Mutational analysis of an antibody Fv against a bacterial ABM domain

The target was a bacterial protein containing an ABM (antibiotic biosynthesis monooxygenase) domain. The site considered here spanned a helical stretch and the neighboring strands, a surface mixing charged and hydrophobic side chains.

Target sequence: MSQFAIFVTIKLKPGNTDAFRALILENAEAAIRDEEVCQQFQVLNDESDPDTFFFYEVYTDAAGLDKHRETPHYQKYIAASDAMIADRNIQRCTLDAVNLKG

Starting Fv: VH: QVQLVQSGAEVKKPGASVKVSCKAFGYAVTFAIIHWVRQAPGQGLEWVGWIELGKGETNYAQKFQGRVTMTRDTSISTAYMELSRLRSDDTAVYYCARGLGWDHGDTGLPYWGQGTMVTVSS VL: DIQMTQSPSSVSASVGDRVTIACRASQSISNQLNWYQQRPGKAPQLLIYAASNLASGVPSRFSGSGSGTDFTLTINSLQPEDFATYYCQQGDEYPLTFGGGTKLEIK

Binder residues are labeled HC (heavy chain) or LC (light chain) and numbered sequentially along each chain. All structures and binding effects were computed rather than measured, and are best read as plausible estimates.

1. The first mutant combined HC A28K/LC S56N, in CDR-H1 and CDR-L2. The starting Fv could not be placed reliably on the target, so neither original residue had assignable contacts. The pair was predicted to bind more loosely. Its placement was also uncertain, leaving the decline unexplained, and the start remained the working design.

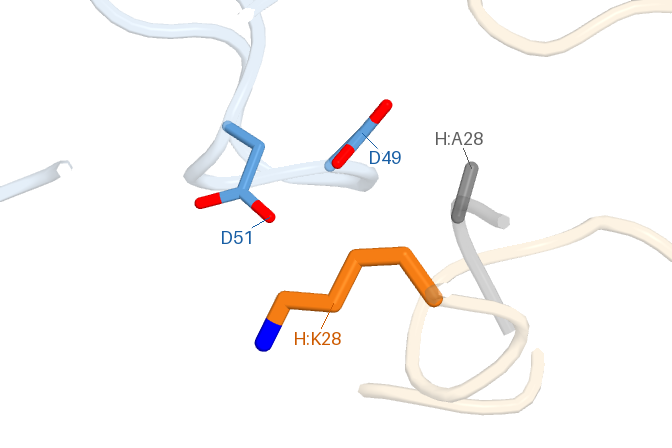
HC A28K near target Asp49 and Asp51, with the old binder laid onto the new pose (old side chain gray, new orange, target residues blue). In every panel, a dashed line is a polar contact in that particular model; the text goes by what most predictions agree on, which may be fewer bonds.

2. HC D106W/LC N53E altered CDR-H3 and CDR-L2, again at residues without known partners. Modeling suggested that it loosened binding relative to the working design. No dependable complex emerged to show why, and both mutations were dropped.

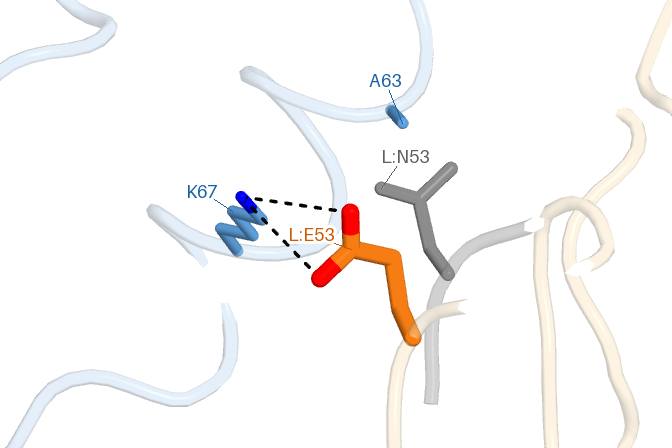
LC N53E with target Ala63 and Lys67.

3. HC G101E/LC Y49F added a charge to CDR-H3 and removed a framework hydroxyl, where contacts were likewise undefined. Applied to this binder, the pair was predicted to be detrimental. The binding mode stayed unresolved, and the start was retained.

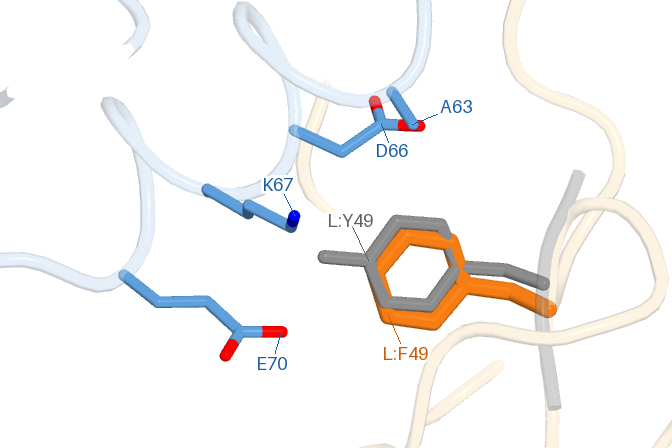
LC Y49F with target Ala63, Asp66, Lys67 and Glu70.

4. HC A28G/D106S shortened side chains in CDR-H1 and CDR-H3, neither with established contacts. The predicted outcome was a large improvement. The Fv now took a definite position, with hydrogen bonds from the HC Gly28 backbone to target Asp82 and from HC Ser106 to target Asp66. Serine may have relieved repulsion between two aspartates, and glycine may have let its loop settle, but their contributions were not separated. This mutant became the working design.

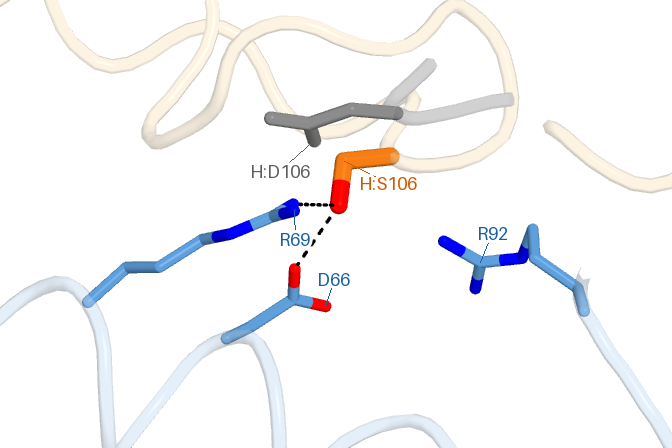
HC D106S with target Asp66, Arg69 and Arg92.

5. HC T30Q/D103R replaced a CDR-H1 threonine that grazed target Asp82 and a CDR-H3 aspartate that formed salt bridges with target Arg69 and Arg92 while resting against Ile90. Here the mutations sharply lowered predicted binding. The complex lost its defined arrangement, plausibly because a positive charge now faced two arginines, although HC Gln30 may have contributed. Neither was kept.

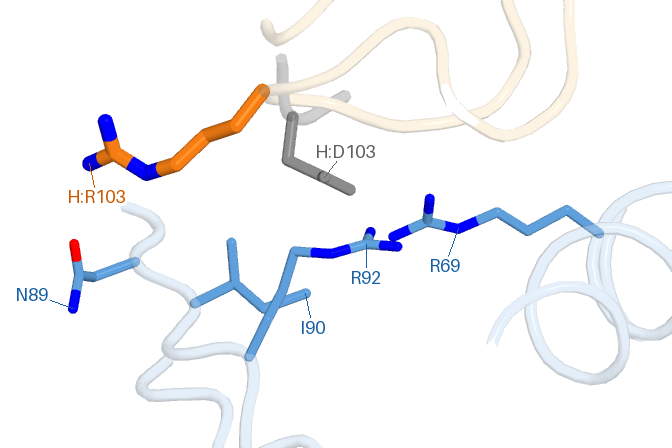
HC D103R laid onto the earlier design's pose, with target Arg69, Asn89, Ile90 and Arg92.

6. HC G105K/LC D92Y changed a CDR-H3 glycine that brushed target Arg92 and a CDR-L3 aspartate with no consistent target contact. This binder was a much weaker predicted hit than the working design and was discarded. It could not be positioned reliably. Lysine beside target Arg92 might have brought crowding and repulsion, but its effect was not isolated.

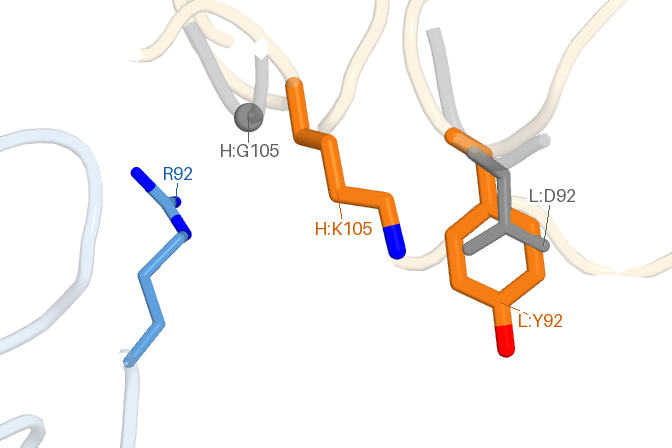
HC G105K/LC D92Y with target Arg92.

7. HC Y27W/T30M lay within CDR-H1. The tyrosine had hydrogen-bonded to target Gln75 and leaned on Gln75, Ile78 and Ala79, while the threonine scarcely reached target Asp82. The prediction flagged the pair as probably tighter. HC Trp27 kept the Gln75 and Ala79 interactions, HC Met30 lay against target Asp82 and Ala83, and HC Leu100 gained contact with target Arg69. The larger side chains presumably covered the helical surface better, and both were carried forward.

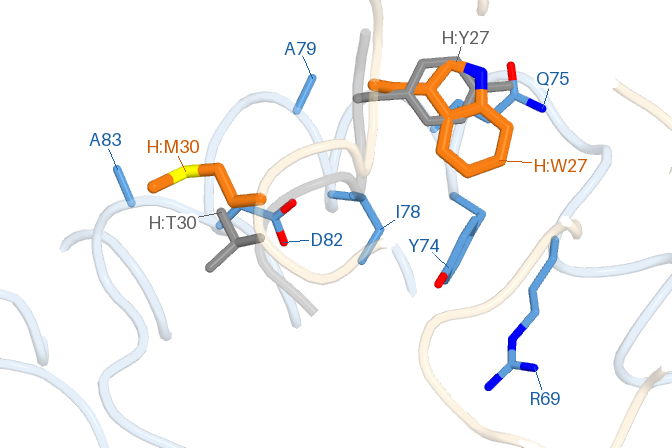
HC Y27W/T30M with target Gln75, Ile78, Ala79, Asp82 and Ala83.

8. HC W27L/L100F exchanged that tryptophan, on target Gln75 and Ala79, and a CDR-H3 leucine nestled against target Asp66, Arg69 and Glu70. Modeling suggested greatly loosened binding, and no trustworthy placement remained. Leucine could not supply the tryptophan's side-chain hydrogen bond, and phenylalanine may have fitted poorly; either could have been responsible. The working design stood.

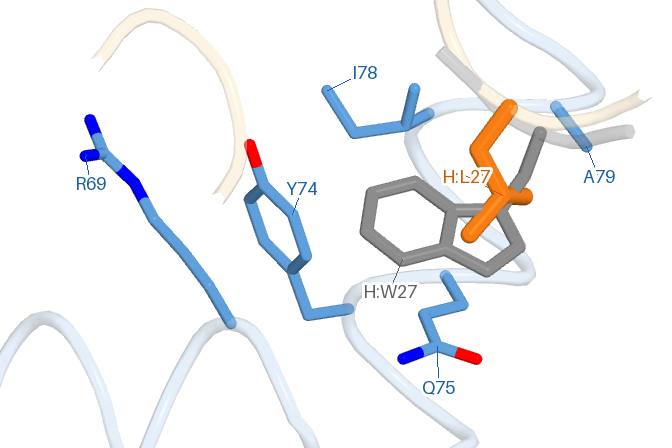
HC W27L laid onto the earlier design's pose, with target Arg69, Tyr74, Gln75, Ile78 and Ala79.

9. LC A55L enlarged a CDR-L2 alanine in marginal contact with target Glu70. Applied to this binder, it was predicted to be beneficial. The leucine touched Glu70 just as lightly, and HC Leu100 lost its contact with target Arg69, so the contacts did not explain the gain. The mutation joined the working design.

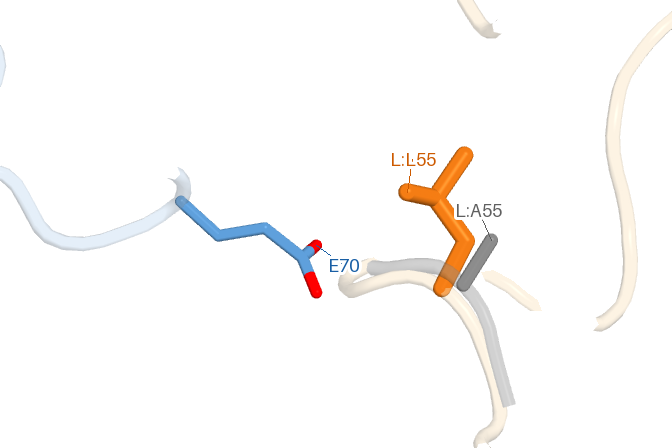
LC A55L with target Glu70.

10. HC M30N/G101Q replaced the methionine covering target Asp82 and Ala83 and a CDR-H3 glycine that skimmed target Arg69. The computed outcome was a steep decline, with no well-defined complex. Lost nonpolar contact at HC position 30, or crowding at HC position 101, could have accounted for it. Both were set aside.

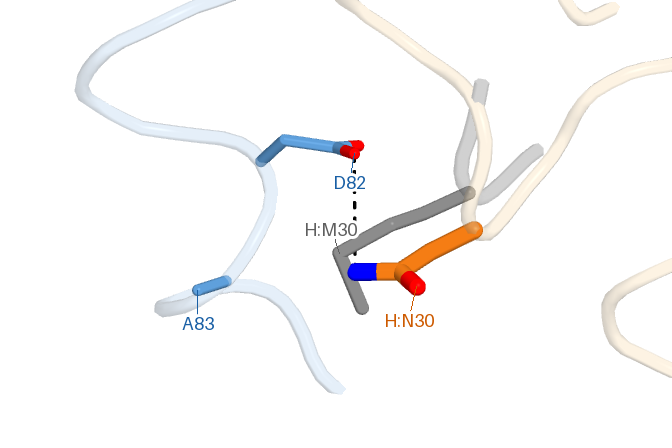
HC M30N with target Asp82 and Ala83.

11. HC W27Y exchanged a tryptophan that hydrogen-bonded to target Gln75 and by now lay across Gln75, Ile78 and Ala79. Here the mutation lowered predicted binding. Tyrosine made the same contacts, although HC Phe31 drew away from target Asp82. This single change showed that tryptophan itself was favored, perhaps because its larger ring seated the loop better, and it was retained.

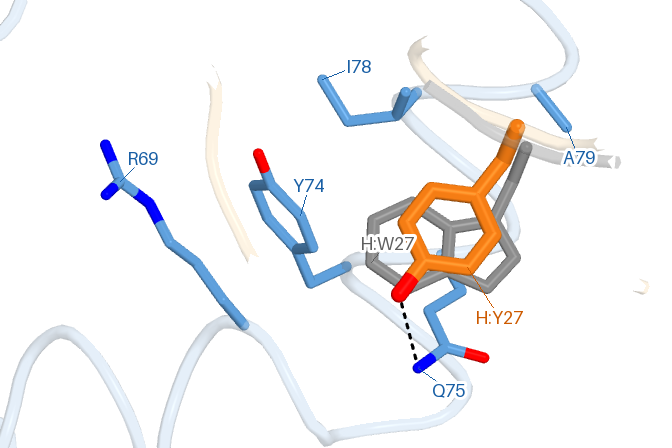
HC W27Y with target Arg69, Tyr74, Gln75, Ile78 and Ala79.

12. LC N53K replaced a CDR-L2 asparagine that lay against target Lys67 and hydrogen-bonded to it. This binder was a far weaker predicted hit and was not kept. The new lysine met target Ala63 instead, probably because like charges repelled, and HC Phe31 lost target Asp82. New contacts, including backbone hydrogen bonds from LC Leu54 to target Lys67 and from HC Gly28 to target Asp82, did not compensate.

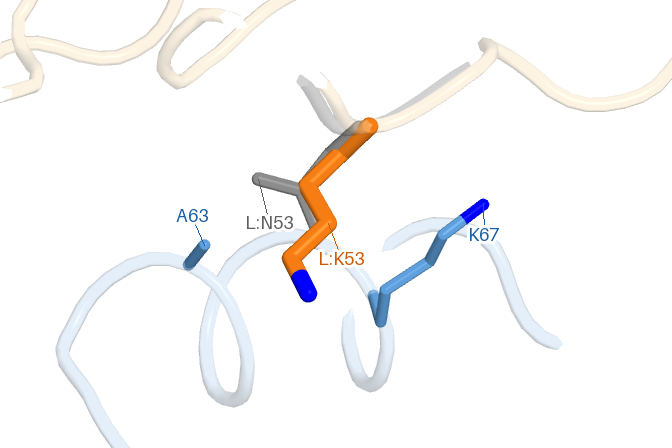
LC N53K with target Ala63 and Lys67.

13. HC F31V/Y111H changed a CDR-H1 phenylalanine seated against target Asp82, Ile85 and Arg88 and a CDR-H3 tyrosine that just reached target Gln75. The prediction flagged the pair as probably much looser. HC Val31 retained only Arg88, HC His111 had no steady partner, and HC Trp27 and Met30 lost target Gln75 and Asp82, respectively. Despite contacts gained elsewhere, the smaller valine may have unsettled CDR-H1, though the histidine could also have mattered. The pair was dropped.

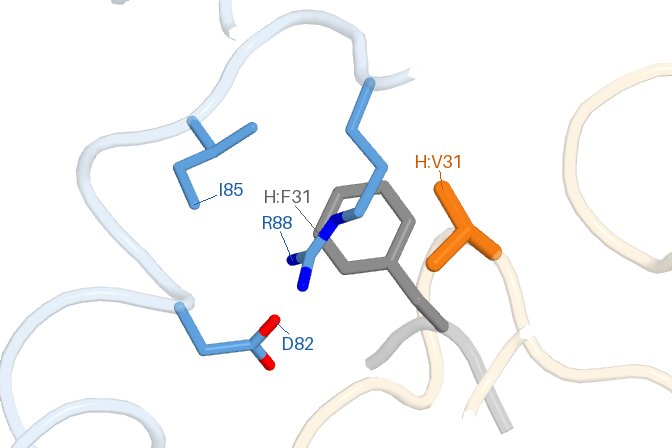
HC F31V with target Asp82, Ile85 and Arg88.

14. HC F31E changed only that phenylalanine, the partner of target Asp82, Ile85 and Arg88. Modeling suggested that it greatly loosened binding, and the Fv no longer had a reliable position. Glutamate might have paired with Arg88, but losing the ring and placing a charge near Asp82 probably cost more. Phenylalanine stayed.

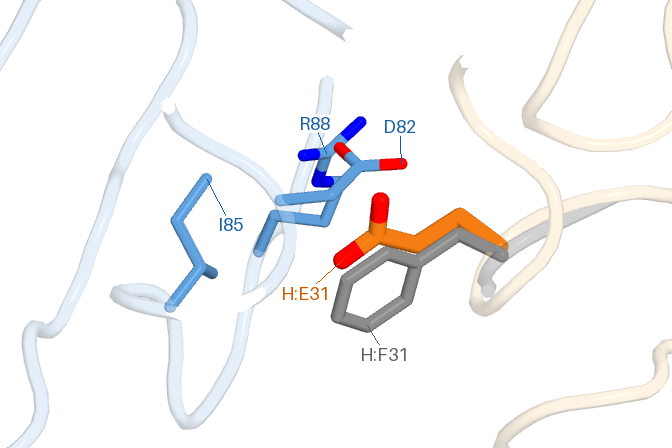
HC F31E laid onto the earlier design's pose, with target Asp82, Ile85 and Arg88.

15. HC G28L/M30D replaced the glycine that now only grazed target Ile78 and Asp82 and the methionine on target Asp82 and Ala83. Applied to this binder, the pair was predicted to be strongly detrimental, and its placement was uncertain. Leucine may have crowded the helix, or aspartate may have repelled Asp82. The working design was unchanged.

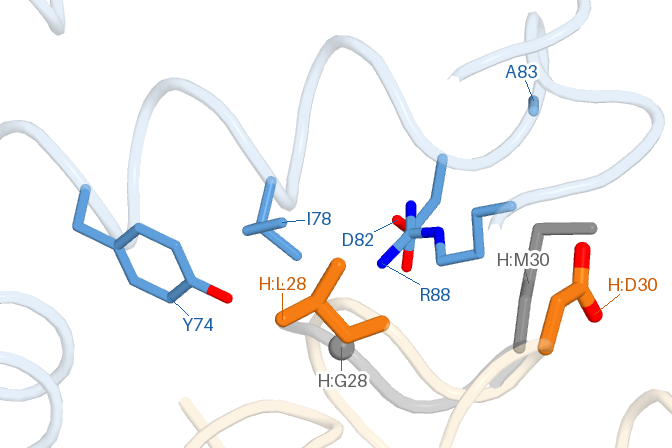
HC G28L/M30D laid onto the earlier design's pose, with target Tyr74, Ile78, Asp82, Ala83 and Arg88.

The best design overall was mutant 9, carrying HC Y27W/A28G/T30M/D106S and LC A55L. It had a confidently modeled interface and was predicted to bind far better than the start.

Final Fv: VH: QVQLVQSGAEVKKPGASVKVSCKAFGWGVMFAIIHWVRQAPGQGLEWVGWIELGKGETNYAQKFQGRVTMTRDTSISTAYMELSRLRSDDTAVYYCARGLGWDHGSTGLPYWGQGTMVTVSS VL: DIQMTQSPSSVSASVGDRVTIACRASQSISNQLNWYQQRPGKAPQLLIYAASNLLSGVPSRFSGSGSGTDFTLTINSLQPEDFATYYCQQGDEYPLTFGGGTKLEIK

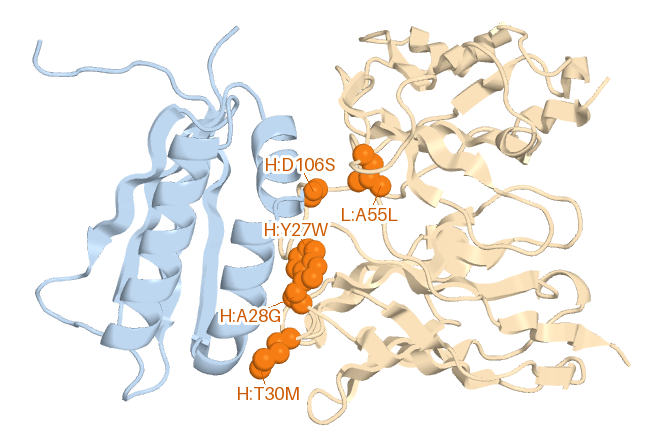
The final complex, with the target pale blue, the binder pale orange and side chains differing from the start as orange spheres.

In CDR-H1, the predictions favored large, mostly nonpolar side chains: HC Trp27 on target Gln75, Ile78 and Ala79, HC Met30 on target Asp82 and Ala83, and HC Phe31 on target Asp82, Ile85 and Arg88. In CDR-H3, HC Leu100 rested on target Asp66 and Glu70, while HC Trp102, never varied, covered target Val8 and Arg88 through Ile90.

Charged target residues were matched by opposite charges or neutral hydrogen-bonding groups. HC Asp103 paired with target Arg69 and Arg92, and the unvaried HC Lys55 with target Asp87. Hydrogen bonds joined HC Ser106 to target Asp66, LC Asn53 to target Lys67, and LC Tyr49 and the LC Ser56 backbone to target Glu70. Leucine was preferred to alanine at LC 55, for no evident reason.

The predictions most clearly disfavored lysine at LC 53 and glutamate at HC 31, each introducing a charge near a like one. Paired mutations argued more tentatively against like charges elsewhere, against shrinking the large CDR-H1 side chains, and against adding bulk at HC Gly28, Gly101 or Gly105.